# Binding the strands and loops of a Caulobacter DUF3833 protein

This site on the DUF3833 domain-containing protein from Caulobacter mixes nonpolar strand residues with loops bearing prolines, phenylalanines and charged groups. A helical binder has to cover that uneven surface without crowding it or stranding polar groups away from water. The structures and binding outcomes here were computed; none came from an assay.

Target sequence: MIWRRGERAHVDGDSFEPARLFRPESFFLGRTEGWGVAKGPFGQIVRRCRIHTEGRLDEAYQALHLDELFVWDDGGQEEWRWAMRRGMDGRYAAAEALVGSGIEGRYDGCDYVLSFLRPVQPKGPRFRFVTRFTLLAPDVAMKSVRLSLFGAPIASMVAFHRQID

Starting design, an 80-residue minibinder: DDDDDVDLDAIRASARLLFRAFIAGSPGSDSDDAFDEFIEYLEESAEELEDPEEKRLAKRYIRIFKSLLRSLLAERDRRR

Backbone model:
Amino acid sequence: MIWRRGERAHVDGDSFEPARLFRPESFFLGRTEGWGVAKGPFGQIVRRCRIHTEGRLDEAYQALHLDELFVWDDGGQEEWRWAMRRGMDGRYAAAEALVGSGIEGRYDGCDYVLSFLRPVQPKGPRFRFVTRFTLLAPDVAMKSVRLSLFGAPIASMVAFHRQID
Amino acid sequence: DDDDDVDLDAIRASARLLFRAFIAGSPGSDSDDAFDEFIEYLEESAEELEDPEEKRLAKRYIRIFKSLLRSLLAERDRRR
Repeated sequence: MIWRRGERAHVDGDSFEPARLFRPESFFLGRTEGWGVAKGPFGQIVRRCRIHTEGRLDEAYQALHLDELFVWDDGGQEEWRWAMRRGMDGRYAAAEALVGSGIEGRYDGCDYVLSFLRPVQPKGPRFRFVTRFTLLAPDVAMKSVRLSLFGAPIASMVAFHRQID
Repeated sequence: DDDDDVDLDAIRASARLLFRAFIAGSPGSDSDDAFDEFIEYLEESAEELEDPEEKRLAKRYIRIFKSLLRSLLAERDRRR
């Protein structure tokens, strides 16, 4: 399609572009694999990881349960265990094993954004995570994370996930 | 479920993450300067917190981190 007079691009049958909207319950259903880079506050790469996710609908089909495993190149492993549900008002509510319930996601355009406090280990100090998901292709999403402590930026991460079934 | 239940292993895990992010990856050769700069960075950010309870808790954690990060620096220096 070629723009000529500032006309908006059209796709037959379009009223919106659903393929651009990131939907956690759709993208993470089944398995994904990911590749990530974590950076310190001076922009230096401090760790690299592979990420494996597995998402399953519960029996009531009211929530996605998502297991997220990070395998870091320094030998460390971290597991995050999520439950995500679309509420009656169309907003997403999330819970995570070390955060608990009450995580509310919001859209910024087509991107899905989460902000929450989570410790590295139970009973530890809580770090603020701001996580953004951007759909890049029907089966590929970018995840960006900013990490702060006591209001101070500590680290960031960028990862790319691809659906594998 | 208050400070009395603080898990030292969990605090150490957080300290190792901070150590990697600020101290071990620093391009400078002087680890003591990187440590001082990092602690000052946290202290300055904590002073800007508006909630007095959050500020007090942050200052307590920073005191604990100073001790643990010094221990991690000493351990790293012994390996060299």

Changes always refer to the binder, and each variant was built on the running best and compared with it.

## Helix 1 along the site

The first variant was A10F/S14T/A21M, all in helix 1. Binder A10 had grazed the target's Q121–G124 loop, S14 had rested against target P125 and F127, and A21 had lightly touched target Q44 and V46. Predicted affinity was much lower. No reliable binding pose emerged, so although crowding was plausible, no single change could be blamed.

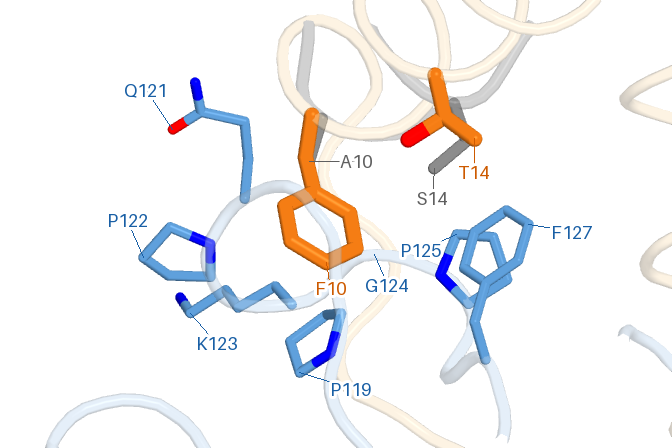
A10F and S14T near target Q121–P125 and F127, with the variant overlaid on the earlier pose, old side chains gray, new ones orange and target residues blue. Throughout, dashed lines are the polar contacts of just the one model drawn; some don't hold up in repeat predictions, and the text doesn't count them.

In S14F/F22L/G25H, the serine beside target P125 and F127 was replaced, along with F22, which lay against target P41 and I154, and G25, which skimmed target Q44. The combination was expected to reduce affinity. Binder F14 met target F127 and L149, while L22, H25 and the unchanged F38 gathered at target F42. Binder F65 lost target P125, suggesting a shifted pose that traded away useful packing.

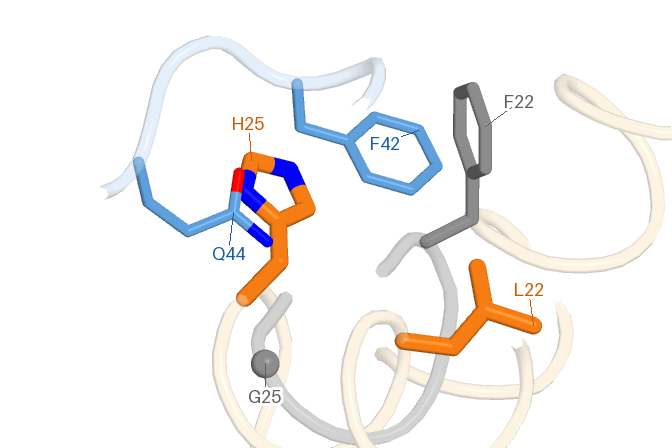
F22L and G25H beside target F42 and Q44, with the old binder overlaid on the new pose.

F22E changed only the ring that had covered target P41 and I154. Predicted affinity fell sharply, and the binder could not be placed with confidence. A carboxylate was probably costly beside this nonpolar patch, which offered little to replace its hydration.

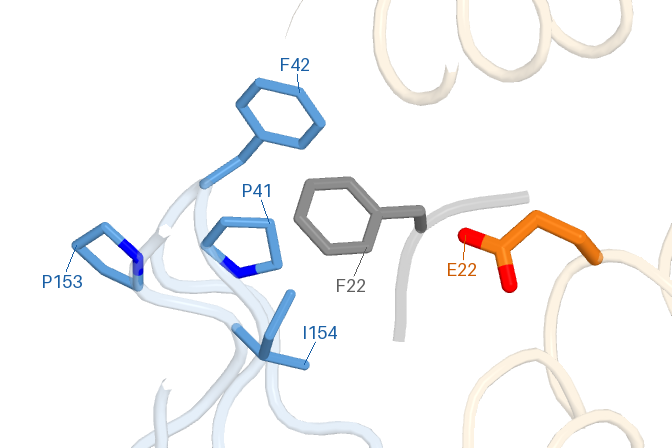
F22E near target P41, F42, P153 and I154, with the variant overlaid on the earlier pose.

## The N-terminal end and the K123 loop

D5Q removed a charge from the binder's opening loop, where D5 had brushed target K123. Predicted affinity was essentially unchanged. Q5 found no lasting partner, and binder D7 lost its contact with K123, so these peripheral contacts seemed to contribute little.

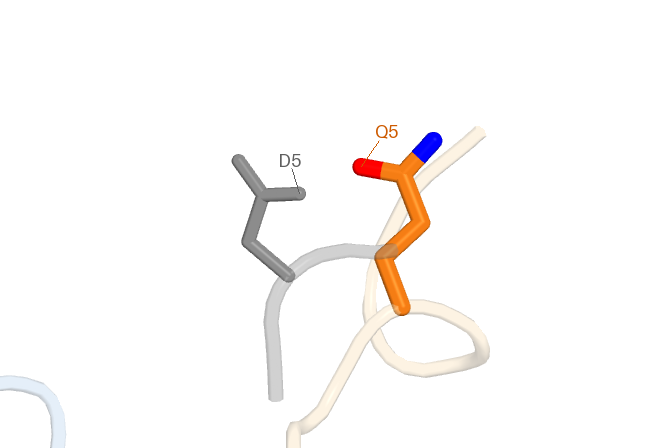
D5Q, with the old binder overlaid on the new pose and no target residue near enough to draw.

A10Q lengthened the helix 1 residue that had just reached target Q121–G124. This variant had lower predicted affinity, even though Q10 lay against target K123 and hydrogen-bonded to its backbone. The new bond may not have repaid the cost of desolvating and ordering a longer side chain.

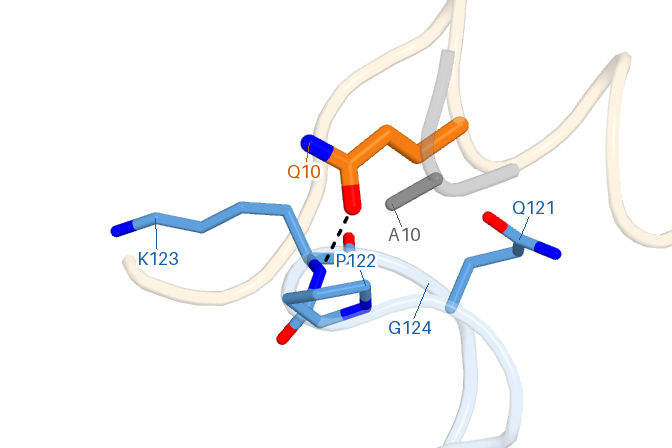
A10Q beside target Q121, P122, K123 and G124.

## Helix 3 at F150

A58K replaced a helix 3 methyl group that had sat against target F150. The change was expected to reduce affinity greatly, and modelling yielded no dependable pose. Lysine was probably too long for the space, and its charge would have been hard to bury.

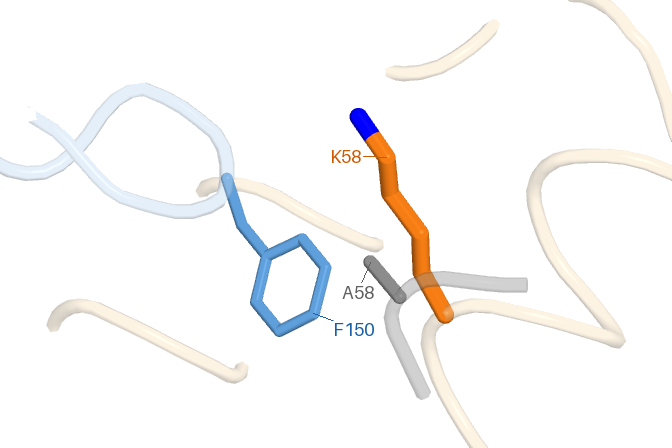
A58K next to target F150.

A58G deleted that same methyl group from beside target F150. Predicted affinity was lower. G58 kept only a faint contact with the ring, so the likely costs were lost packing and glycine's weaker preference for a helix. The starting design remained the running best.

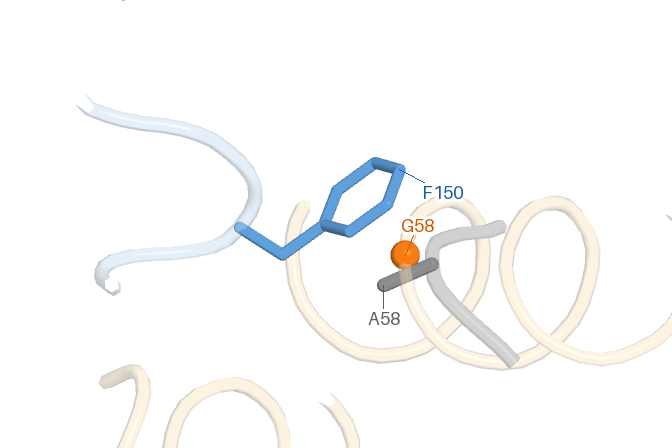
A58G next to target F150.

## The strand face and P125

A21Y/F65H altered two helices. Binder A21 had made only glancing contact with target Q44 and V46, while F65 in helix 3 had leaned on target P125, L149 and F150. Predicted affinity was higher, and this variant became the running best. Y21 spread across target A38, K39, V46 and A155, whereas H65 retained just P125. Binder I11 gained target P125, and A13 and L17 gained target V120, although binder L49 left F150. The tyrosine plausibly covered strand surface that alanine could not reach, but neither change was tested alone.

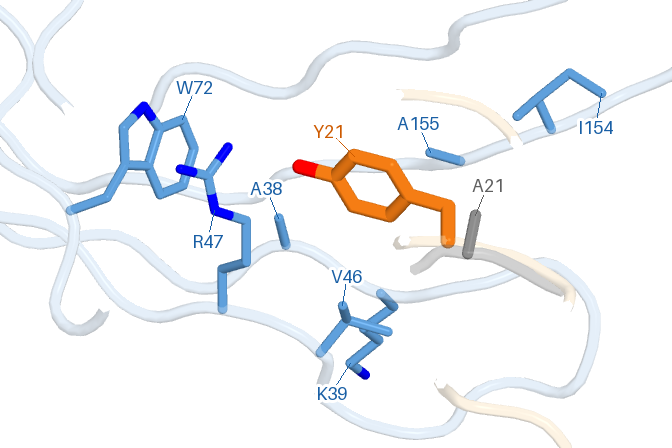
A21Y among target A38, K39, V46, R47, W72, I154 and A155.

Next came S14Y/L18F/A46Y. Binder S14 had contacted target P125 and F127, L18 had nestled among target F127, L149 and I154, and A46 in helix 2 had grazed target F150. Predicted affinity dropped steeply, with no trustworthy pose. Three larger side chains may have overfilled the interface, though their separate effects were unresolved.

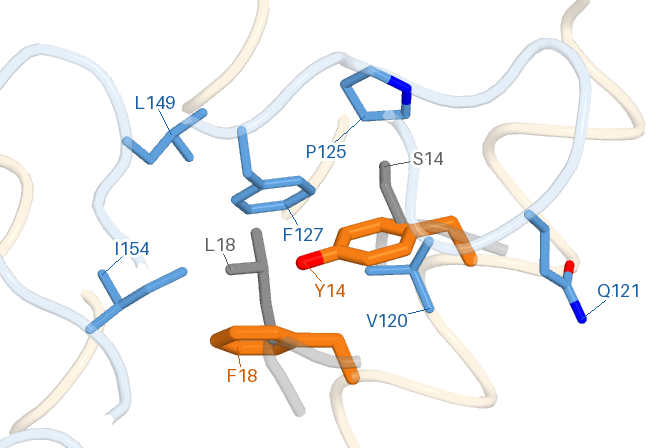
S14Y and L18F near target V120, Q121, P125, F127, L149 and I154.

I11Y exchanged a helix 1 side chain that had rested on target P125. It was expected to enhance affinity and was carried forward. Y11 stayed on the proline, and binder L17 gained target L147. Aromatic rings often stack well on proline, but a subtle reseating of the helix could also have explained the gain.

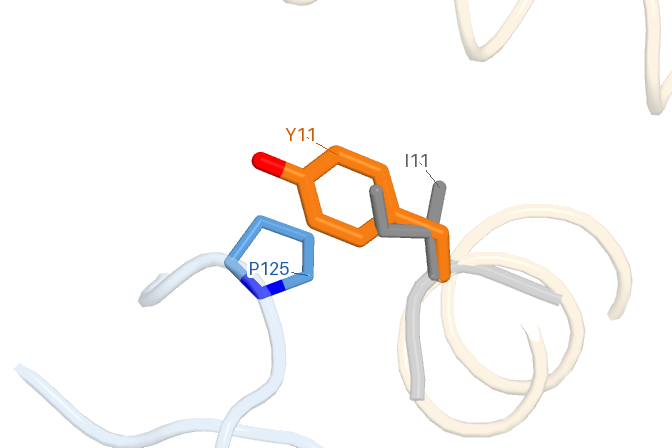
I11Y beside target P125.

## Helix 2 and the middle of helix 1

E47A shortened a helix 2 residue with no persistent target contact. Predicted affinity stayed about level, and the change was not kept. A47 likewise had no partner, consistent with a position outside the interface, and binder I62 lost target F150 without evident cost.

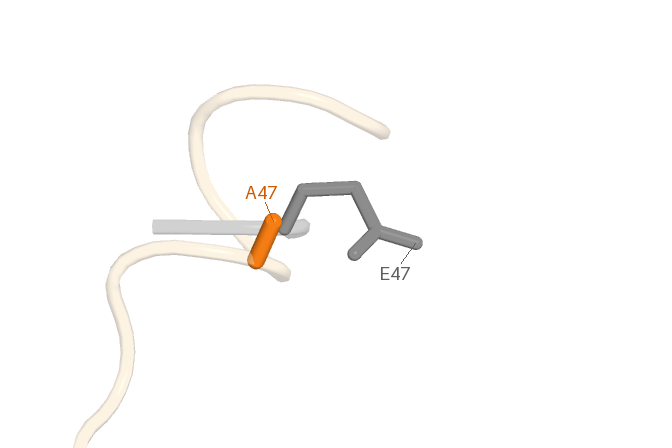
E47A, with no target residue near enough to draw.

Y11D/L18A replaced the tyrosine on target P125 and the leucine among target F127, L149 and I154. Affinity was predicted to be lower. D11 only skimmed target K123–P125, and A18 held only I154. Binder Y21 picked up I154, but A13 lost target V120 and L17 lost target F127 and L147. Thinner nonpolar packing along helix 1 was the likely cause, though the new charge may have contributed.

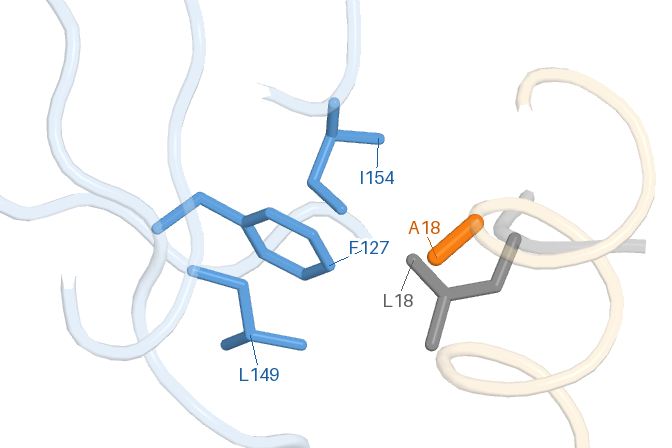
L18A near target F127, L149 and I154.

S14G/F22W/E43Q changed the serine at target P125 and F127, the phenylalanine now against target P41 and F42, and a helix 2 glutamate with no stable target contact. The result was lower predicted affinity. W22 kept both partners, added target I154 and hydrogen-bonded to the backbone of target P153, while Q43 stayed unengaged. G14 only brushed target V120 and F127, so lost packing or a looser helix may have outweighed the tryptophan's additions.

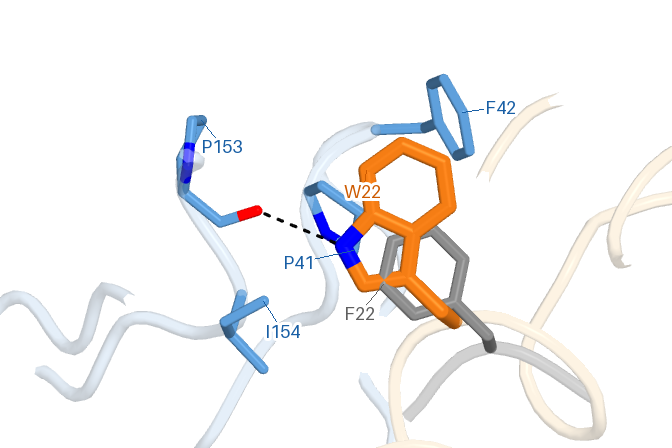
F22W beside target P41, F42, P153 and I154.

## From the R47 edge to the F127 patch

R20W/Y21N/F22I replaced three neighbors in helix 1. Binder R20 had lain against target V46 and R47 and formed a salt bridge with target D74, despite the like charge of R47. Y21 had covered target A38–G40, V46 and A155, with a backbone hydrogen bond to Q44, and F22 had contacted target P41 and F42. A large reduction in affinity was expected. W20 and I22 made no sustained contact, N21 hardly reached target G40 and V46, and binder L17 and L18 lost target L147 and I154, respectively. Losing the salt bridge and the tyrosine's coverage together probably loosened this end of the helix.

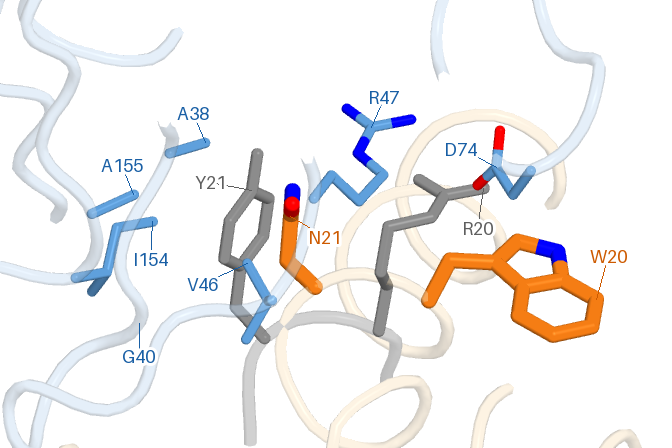
Y21N and R20W near target A38, G40, V46, R47, D74, I154 and A155.

In Y11T/L17F/F22W, the outgoing residues were Y11 on target P125, L17 on target V120, F127 and L147, and F22 on target P41 and F42. Predicted affinity rose, making this the running best. F17 kept the leucine's partners, T11 only grazed P125, and W22 had no lasting target contact. Binder A24 gained target V46, S45 gained target G151, and A46 formed a backbone-to-backbone hydrogen bond with target F150. Meanwhile, binder L18 lost target F127 and H65 lost P125. The phenylalanine may have filled its nonpolar patch better, but the gain could not be separated from the other changes and shifted contacts.

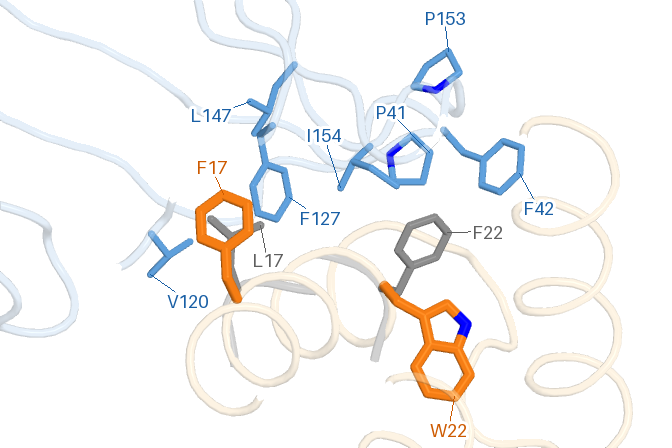
L17F and F22W with target P41, F42, V120, F127, L147, P153 and I154.

A58F put a ring in place of the helix 3 methyl group against target F150. Predicted affinity was far lower. F58 contacted target L149 as well as F150, and helix 1 made new contacts with target F127, R47 and Q44. However, binder L18 lost L149, and S45 lost target G151 and A152. The ring probably wedged helix 2 away from the target.

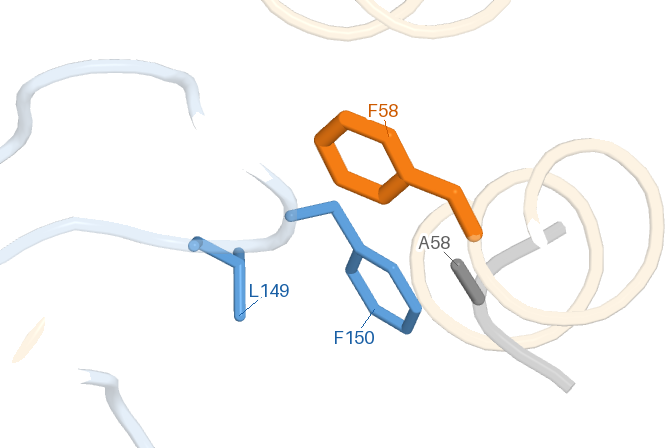
A58F beside target L149 and F150.

## The whole interface

The best design overall came from Y11T/L17F/F22W and differed from the start by I11T/L17F/A21Y/F22W/F65H. Its modelled interface was confident, and its predicted affinity was far higher than that of the starting design.

Final sequence: DDDDDVDLDATRASARFLFRYWIAGSPGSDSDDAFDEFIEYLEESAEELEDPEEKRLAKRYIRIHKSLLRSLLAERDRRR

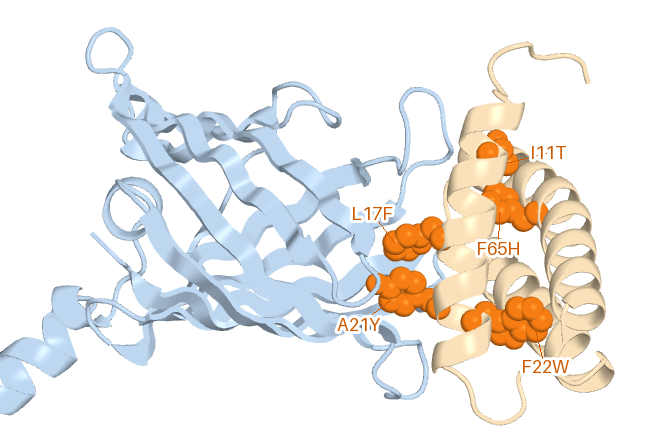
The final complex, with the target pale blue, the binder pale orange and side chains that differ from the start as orange spheres.

The predictions favored broad nonpolar coverage from helix 1: binder F17 on target V120, F127 and L147, L18 on target L149 and I154, and Y21 across target A38–G40, V46 and A155. Binder S14 suited target P125 and F127, and R20 supplied a salt bridge to target D74. Support for all these residues came from variants with several changes, so their individual worth remained uncertain.

On the other side, binder Y41 and S45 covered target G151–P153, with Y41 hydrogen-bonding to the P153 backbone. Binder A46, L49, A58, Y61, I62 and H65 surrounded target F150. The clearest preference was for alanine at binder position 58, where smaller, charged and aromatic replacements all lowered predicted affinity.

Binder positions 5 and 47 appeared tolerant, and position 11 favored tyrosine over isoleucine yet held threonine in the best design. The predictions argued against glutamate at 22, glutamine at 10, bulk at 58, and combinations that replaced S14, L18 or Y21. They favored side chains sized to the available space, since extra contacts or hydrogen bonds alone did not ensure higher predicted affinity.